# Mutating a nanobody against a BamD-like protein

The target is an outer membrane lipoprotein BamD-like domain-containing protein from unclassified Elusimicrobiota.

Target sequence, possibly a single domain: MRNFFLALALFIGAMVWLRDWAATGKMDNFIAAREDPDATPAVLDLLARMHDTFGEDELAVHYAKWLIRDYPGWKGEDRTRYRLGLKYEGMGRRDLAKEQFDVLKDSFTHTNYGKLGRIKSDSYRY

Starting nanobody, numbered sequentially rather than by an antibody scheme: EVQLVESGGGLVQAGGSLRLSCVASGITVADVALAWYRQPPGNERDWVATIGRKYIYYADSVKGRFTVSRDNAKNTLYLQMNSLEPEDTATYYCWDRDNQIWGQGTLVTVSS

Folding the sequences together gives this model.
Amino acid sequence: MRNFFLALALFIGAMVWLRDWAATGKMDNFIAAREDPDATPAVLDLLARMHDTFGEDELAVHYAKWLIRDYPGWKGEDRTRYRLGLKYEGMGRRDLAKEQFDVLKDSFTHTNYGKLGRIKSDSYRY
Amino acid sequence: EVQLVESGGGLVQAGGSLRLSCVASGITVADVALAWYRQPPGNERDWVATIGRKYIYYADSVKGRFTVSRDNAKNTLYLQMNSLEPEDTATYYCWDRDNQIWGQGTLVTVSS
Repeated sequence: MRNFFLALALFIGAMVWLRDWAATGKMDNFIAAREDPDATPAVLDLLARMHDTFGEDELAVHYAKWLIRDYPGWKGEDRTRYRLGLKYEGMGRRDLAKEQFDVLKDSFTHTNYGKLGRIKSDSYRY
Repeated sequence: EVQLVESGGGLVQAGGSLRLSCVASGITVADVALAWYRQPPGNERDWVATIGRKYIYYADSVKGRFTVSRDNAKNTLYLQMNSLEPEDTATYYCWDRDNQIWGQGTLVTVSS
């Protein structure tokens, strides 16, 4: 019981700290100071996924867009674009979601996320 | 209007080298993410390499043999292909990811 409550308190404290760092821009400064073509996009992807999980839409979008802007061609780009498209859908931004799914359909034809993006793109008939 | 025109394709012997060019108009090559794709005869288009503002990524099948570069003065993207193999035979396309514009392609044939 005591160890469970201590672990929960440490987890909550870590999550609050991480959110404060991201929200104040300290996380962004830390990332930018240590840029690496393989590690940095992995960290941005992780941050986007974590903020998405906790319902922090603006931060999730911020880190996903940073990855896509600065690291086109990174191995996880297709997953990041797909999750960004879904996030935009949940935010009611169908136009921005379609944009991400169209890139997946056209540029990532051989990947699982490219195939998922094609399904989404095809559902957006105009 | 954005246009991409590939050139430099041809017939080359296995082990040889070839440099492809992609001349752009309507965009500045330094400002956009550009990519090389290839389509082997009878197959789907495969990703080869992407050049962003800061970093270049290569497909594993070409890593170490192919090099992407650009000449901003000529607004041109290059693909230097070394140690060519018959499996590299394909039509090579330049692609502007930001505008979703494809070039017309240039054929590379590698003979054994």

All structures and binding outcomes here are computed predictions, and none is an experimental measurement.

1. The first variant combines Ala33Thr in CDR1 with Lys54Asp in CDR2. Ala33 rests against target Pro72, while Lys54 forms salt bridges with target Glu35 and Asp70. Computed binding goes down, so the starting design remains the parent sequence, the best so far. No reliable pose emerges. Aspartate would face like charges, a plausible cause, though the threonine may also contribute.

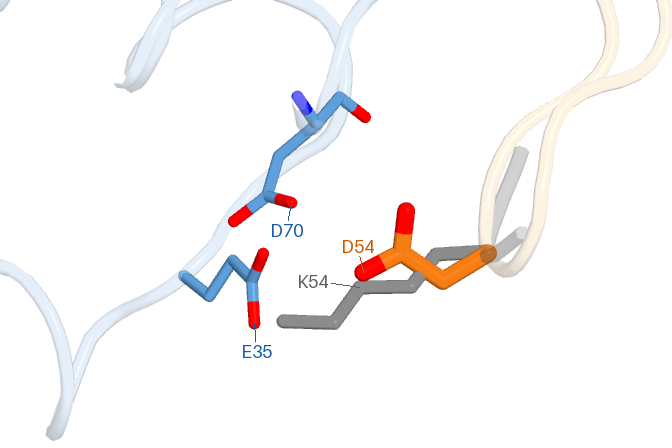
Lys54Asp near target Glu35 and Asp70, overlaid on the parent pose, with the old side chain gray, the new one orange and target residues blue. Each close-up shows one of several predicted models, with close polar atoms joined by dashes; the text counts only contacts that most of the models share.

2. Gly52Ser and Lys54Asn both alter CDR2, where Gly52 grazes target Pro72 and Lys54 pairs with the target's acidic side chains. Predicted affinity falls sharply, and the binding mode is uncertain. Neutral asparagine cannot form salt bridges, and serine may crowd a spot that previously held no side chain.

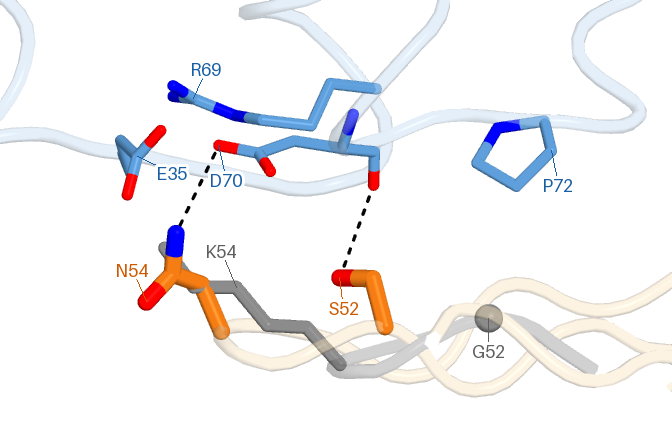
Lys54Asn and Gly52Ser with target Glu35, Arg69, Asp70 and Pro72.

3. Thr50Arg replaces a CDR2 residue lying against target Pro72 and Gly73. Arg97Lys, in CDR3, replaces one that forms a salt bridge with target Glu77, close to the like charge of target Arg81. The pair is predicted to destabilize the complex severely, leaving no dependable pose. Arginine may be too long for position 50, or lysine may reach Glu77 less well.

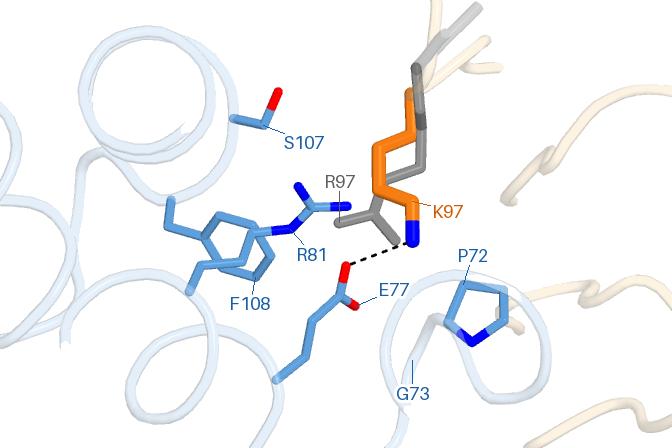
Arg97Lys with target Glu77, Arg81 and Phe108.

4. Tyr55Phe and Ile56Pro change neighbors in CDR2. Tyr55 sits against target Pro37 and Tyr71, whereas Ile56 has no lasting contact. The result is predicted to be neutral, and the parent sequence stays. Phe55 keeps the tyrosine's partners and adds target Glu35 and Asp36, Pro56 stays off the interface, and nanobody Trp95 gains a hydrogen bond to target Ser107. The hydroxyl at 55 appears dispensable.

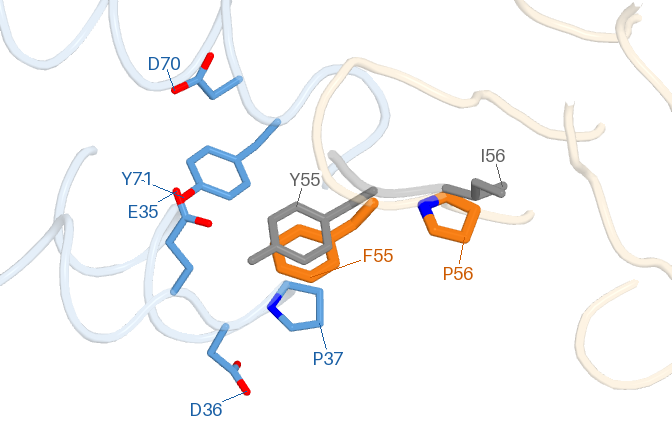
Tyr55Phe and Ile56Pro with target Glu35, Asp36, Pro37 and Tyr71.

5. Tyr55Asp exchanges the ring beside target Pro37 and Tyr71 for an acid, and Arg97Gln neutralizes the partner of target Glu77. Computed binding goes down steeply, and the nanobody cannot be placed with confidence. Losing the ring, bringing a negative charge near target Glu35 and giving up a salt bridge could all play a part.

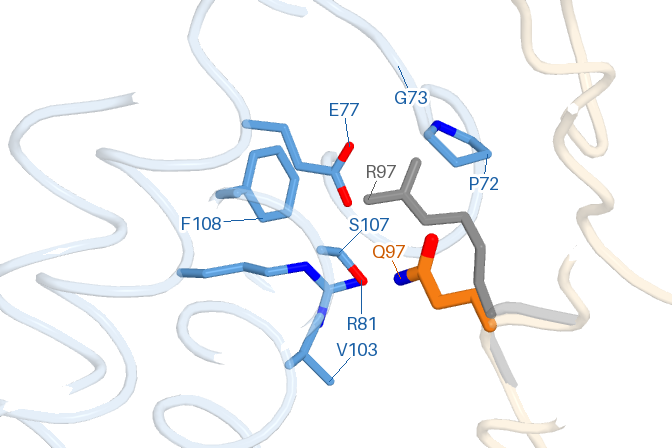
Arg97Gln near target Glu77 and Arg81, overlaid on the parent pose.

6. Tyr55Trp enlarges the ring against target Pro37 and Tyr71, while Gln100Arg changes a CDR3 residue that only brushes target Asp102, Val103 and Asp106. Predicted affinity rises greatly, and this variant becomes the parent sequence. Trp55 covers Glu35 as well as Pro37 and Tyr71, and Arg100 forms a salt bridge with Asp102. Nanobody Trp95 trades packing on target Ser107 for a hydrogen bond. A broader ring on the target's loops and a positive charge on its acidic helix both make chemical sense, but their shares cannot be separated.

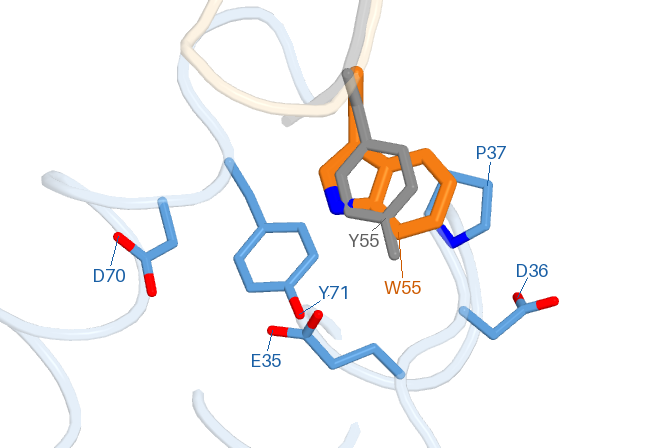
Tyr55Trp with target Glu35, Pro37 and Tyr71.

7. Trp55Ile removes the ring lying on target Glu35, Pro37 and Tyr71. Trp95Arg replaces a CDR3 residue that touches target Asp106 and hydrogen bonds to Ser107. Together they are predicted to be strongly deleterious, with no trustworthy pose. Branched isoleucine probably cannot reproduce the flat face of tryptophan, and this pairing says little about Arg95 alone.

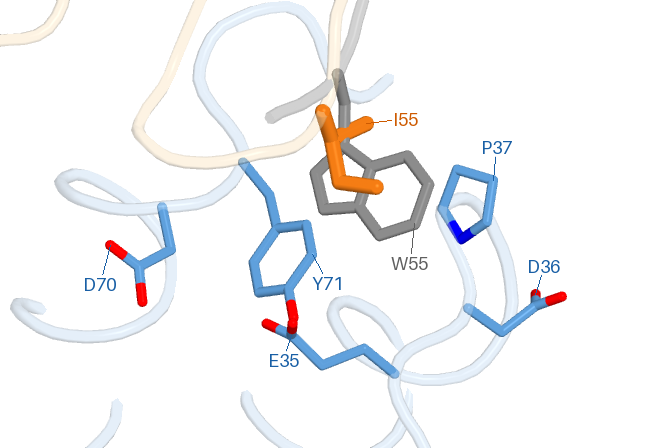
Trp55Ile with target Glu35, Pro37 and Tyr71.

8. Next come Tyr57Val and Arg100Lys. Tyr57, in CDR2, hydrogen bonds to the backbone of target Pro37 and nestles against that residue and the loop from Tyr71 to Trp74. Arg100 pairs with target Asp102. Predicted affinity drops a long way, and the pose is unresolved. Valine has neither the reach nor the hydroxyl of tyrosine, which may matter where the side chain links separate target loops.

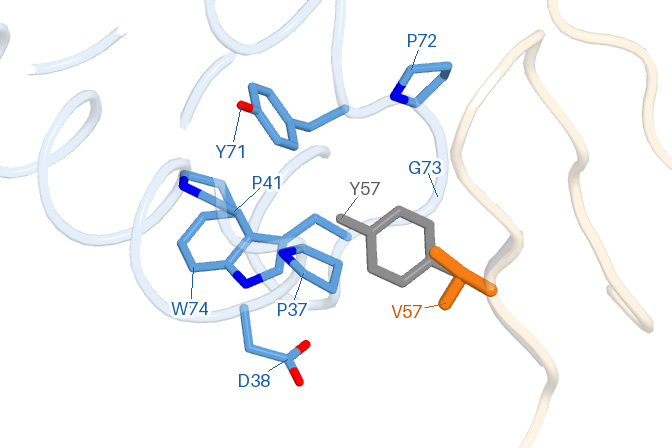
Tyr57Val near target Pro37 and Tyr71 to Trp74, overlaid on the parent pose.

9. Lys54Pro and Arg100Lys alter the salt bridge partners of target Glu35 and Asp102, respectively. They are predicted to destabilize the complex greatly, and no clear binding mode remains. Proline removes a charge and constrains the CDR2 backbone. Lysine keeps its charge but offers fewer hydrogen bonding options than arginine, so either mutation could be costly.

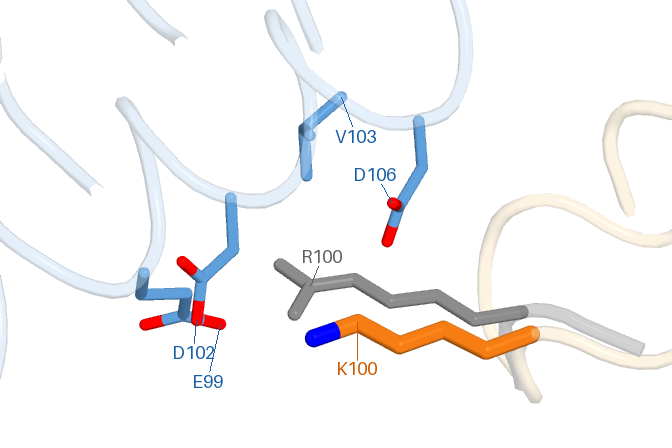
Arg100Lys with target Asp102, Val103 and Asp106.

10. Tyr57Ser shortens the side chain spanning target Pro37 and the Pro72 loop, and Arg100Gly removes the one reaching target Asp102. Computed binding goes down heavily, without a credible pose. Serine has a hydroxyl, but probably holds it too far from Pro37, and glycine offers the acidic helix no charge.

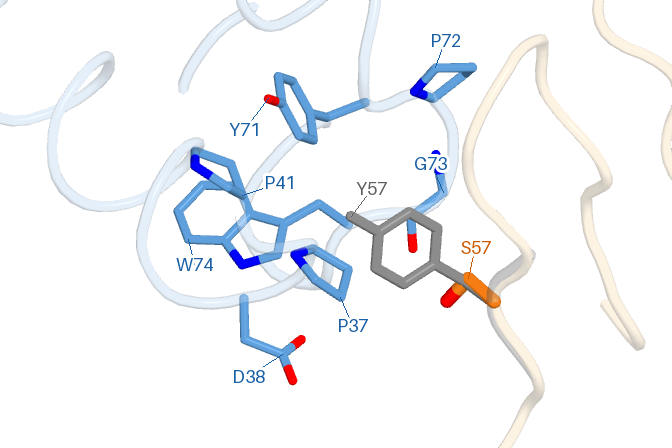
Tyr57Ser near target Pro37, Tyr71 and Pro72, overlaid on the parent pose.

11. Ala33Val and Tyr57Ile introduce branched hydrophobic side chains at positions that both contact target Pro72. Predicted affinity falls markedly, and the placement is again uncertain. Isoleucine cannot make the hydrogen bond from Tyr57 to target Pro37, which suggests position 57 as the cause, though valine's effect is not isolated.

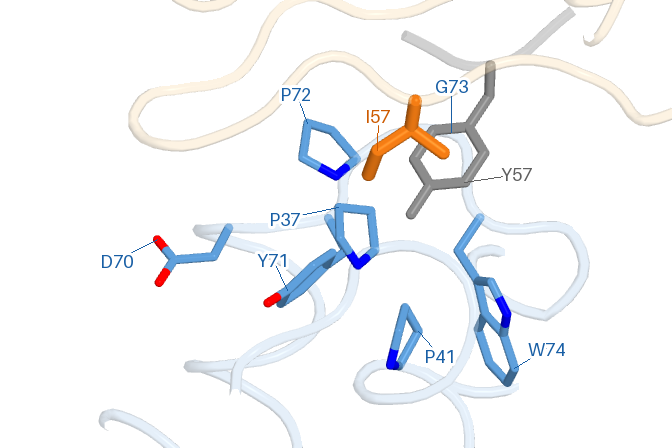
Tyr57Ile with target Pro37, Tyr71, Pro72 and Trp74.

12. Trp55Met puts a flexible chain in place of the ring on target Glu35, Pro37 and Tyr71, and Arg100Lys changes the partner of target Asp102. The combination is predicted to be highly deleterious. Met55 touches the same residues, while Lys100 pairs with target Asp106 instead. Nanobody Lys54 regains target Asp70, and nanobody Trp95 loses its contact with Asp106. These shifts do not explain so large a drop, though methionine may cover the same surface less snugly.

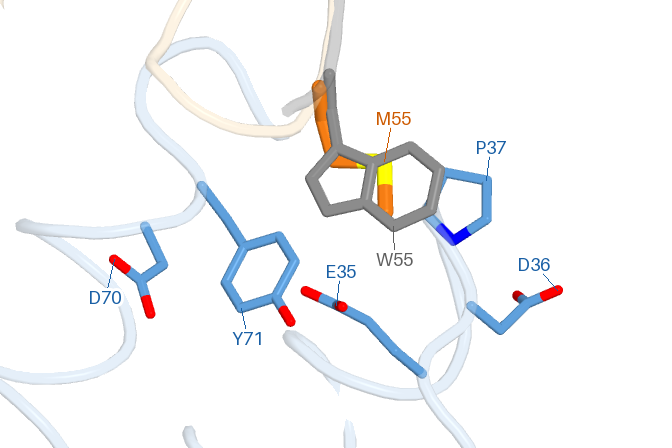
Trp55Met with target Glu35, Pro37 and Tyr71.

13. Tyr57Phe deletes the hydroxyl from the residue bonded to target Pro37, and Arg100Gly deletes the side chain paired with target Asp102. Computed binding goes down substantially, and no pose is well supported. Although the ring survives, a hydrogen bond and a salt bridge become impossible, and either loss might be responsible.

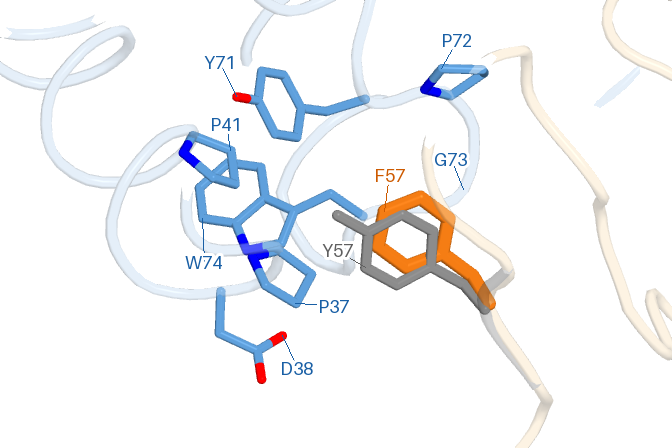
Tyr57Phe near target Pro37, Tyr71 and Trp74, overlaid on the parent pose.

14. Tyr57Phe, at the contact with target Pro37, is now paired with Arg97Lys. In this parent sequence, Arg97 bridges to target Glu77 near Arg81 and leans on Phe108. Predicted affinity falls sharply, with no settled pose. Both mutations look conservative, yet the tyrosine hydroxyl or arginine's flat guanidinium group may do something its substitute cannot.

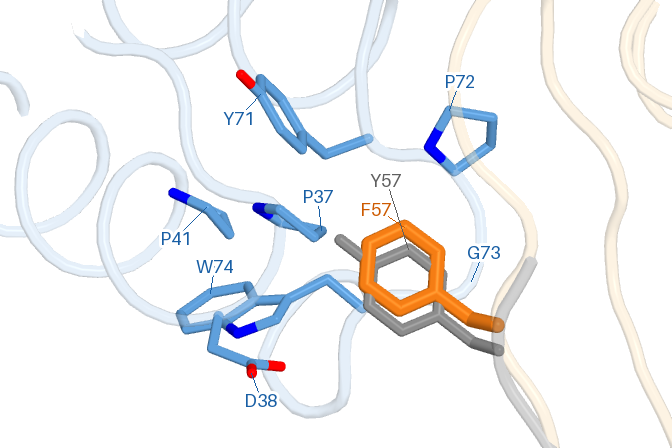
Tyr57Phe with target Pro37 and Tyr71 to Trp74.

15. Tyr57Ser accompanies Arg97Lys, changing the residues that meet target Pro37 and Glu77. This is predicted to destabilize the complex severely, and the binding geometry is undetermined. Serine presumably leaves the Pro72 loop of the target uncovered. Every Lys97 variant so far has fared poorly, but always alongside another interface mutation.

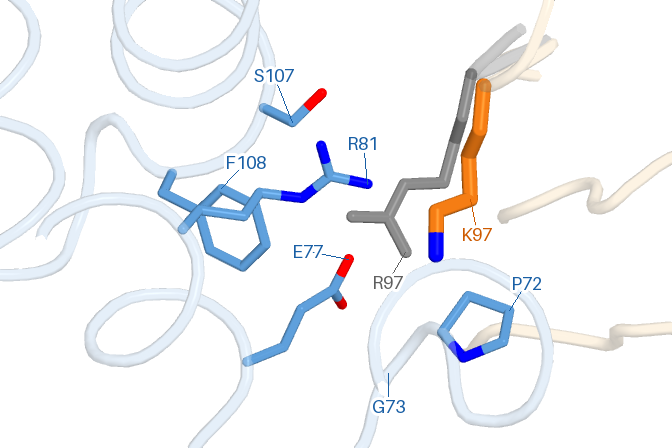
Arg97Lys near target Glu77, Arg81 and Phe108, overlaid on the parent pose.

16. Ala33Ile enlarges the side chain on target Pro72, and Trp95Arg replaces the ring beside target Asp106 and Ser107. Computed binding goes up, and both mutations enter the parent sequence. Ile33 stays on Pro72, perhaps covering more of it, and Arg95 hydrogen bonds to Ser107. Nanobody Trp47, in the framework, now touches target His110, and nanobody Arg97 touches Ser107. In hindsight, the losses in variants 7 and 11 more likely come from positions 55 and 57.

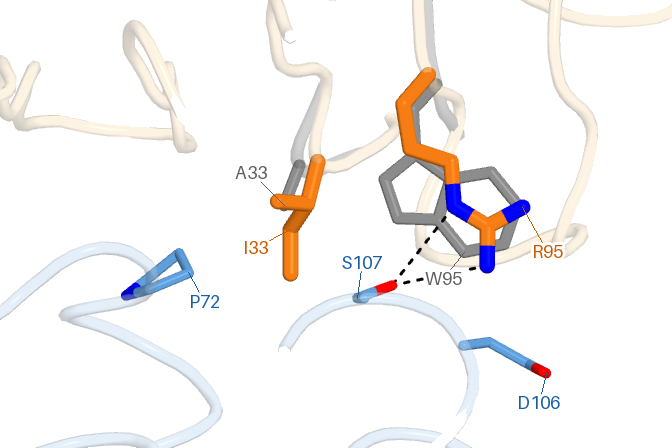
Trp95Arg and Ala33Ile with target Pro72, Asp106 and Ser107.

17. Arg95Ala removes the side chain bonded to target Ser107. Arg97Asp reverses the charge of the residue that pairs with target Glu77 and contacts Ser107 and Phe108. Predicted affinity falls steeply. Ala95 makes no persistent contact, and Asp97 merely skims Ser107. Aspartate does not pair with nearby target Arg81, so CDR3 seems to lose much of its hold and gain nothing.

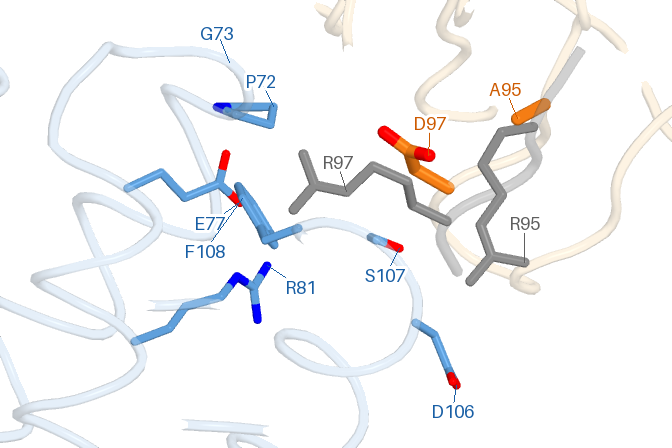
Arg97Asp and Arg95Ala with target Glu77, Arg81, Ser107 and Phe108.

18. Arg95His changes the hydrogen bond partner of target Ser107, and Asn99Thr changes a CDR3 residue with no stable target contact. The pair is predicted to be beneficial and is carried forward. His95 keeps the hydrogen bond, and Thr99 remains away from the target. Nanobody Lys54 gains a salt bridge with target Asp70, Trp55 packs against target Glu35 and Arg100 against target Asp102, while Arg97 leaves Ser107. The gain may reflect a subtle reseating of the nanobody, attributable to either mutation.

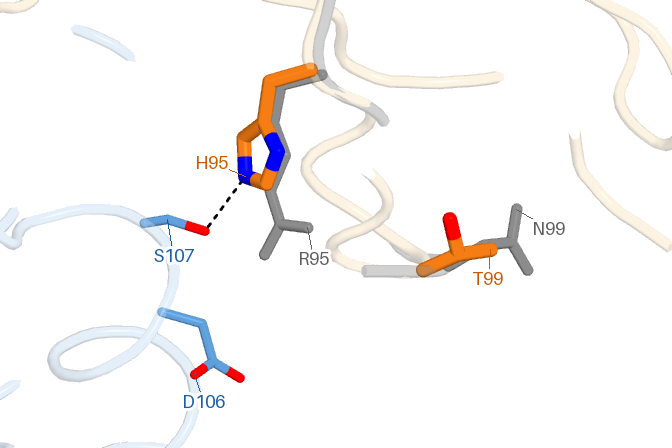
Arg95His and Asn99Thr with target Asp106 and Ser107.

19. Thr50Leu alters the contact with target Pro72 and Gly73, and Tyr57Met replaces the ring between target Pro37 and that same loop. Computed binding goes down by a wide margin, so the parent sequence stands. Leu50 keeps only Pro72, and Met57 just grazes Pro37 and Pro72, without the hydrogen bond. New contacts from nanobody Glu44, Trp47 and Lys54 to target His110, Gly73 and Asp70, respectively, apparently cannot make up for this.

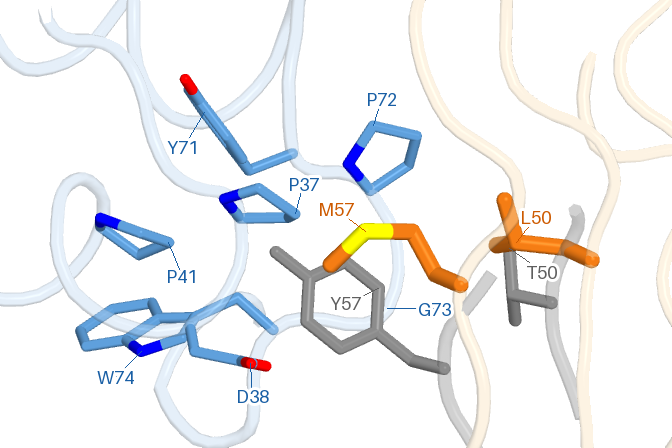
Tyr57Met and Thr50Leu with target Pro37 and Tyr71 to Trp74.

The best design overall is variant 18, which differs from the start by Ala33Ile, Tyr55Trp, Trp95His, Asn99Thr and Gln100Arg. Its predicted binding is far stronger, and its interface is modelled with confidence.

Final sequence: EVQLVESGGGLVQAGGSLRLSCVASGITVADVILAWYRQPPGNERDWVATIGRKWIYYADSVKGRFTVSRDNAKNTLYLQMNSLEPEDTATYYCHDRDTRIWGQGTLVTVSS

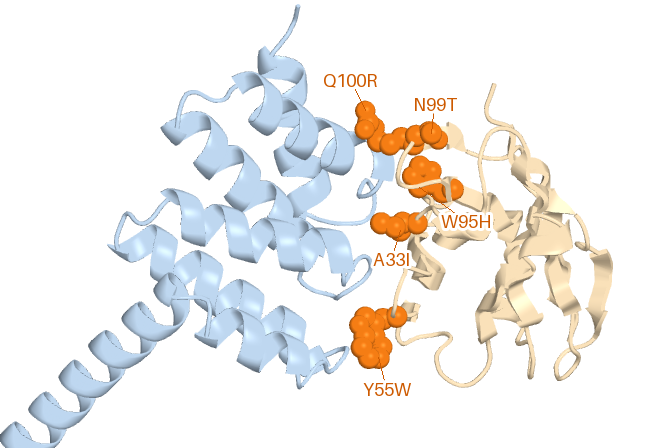
The final complex, with the target pale blue, the nanobody pale orange and side chains that differ from the start as orange spheres.

Against the target's loops at Pro37 and Tyr71 to Trp74, the predictions favor aromatic side chains. Nanobody Tyr57 supplies both a ring and a backbone hydrogen bond, and position 55 does best with tryptophan, though phenylalanine appears to match tyrosine. Nanobody Ile33 and the small Thr50 complete the packing around target Pro72.

The target's acidic residues favor positive partners: nanobody Lys54 for Glu35 and Asp70, Arg97 for Glu77, and Arg100 for the helix bearing Asp102 and Asp106. Position 95 suits a side chain that can hydrogen bond to target Ser107, with histidine in the best design. Framework Tyr37 bonds to the backbone of that serine and joins Trp47 against target His110.

The predictions argue against replacing Tyr57, losing the ring at 55, enlarging Thr50, removing or reversing the charges at 54, 97 and 100, and even exchanging arginine for lysine at 97 or 100. Because every variant changes two positions, these preferences are inferences from paired mutations.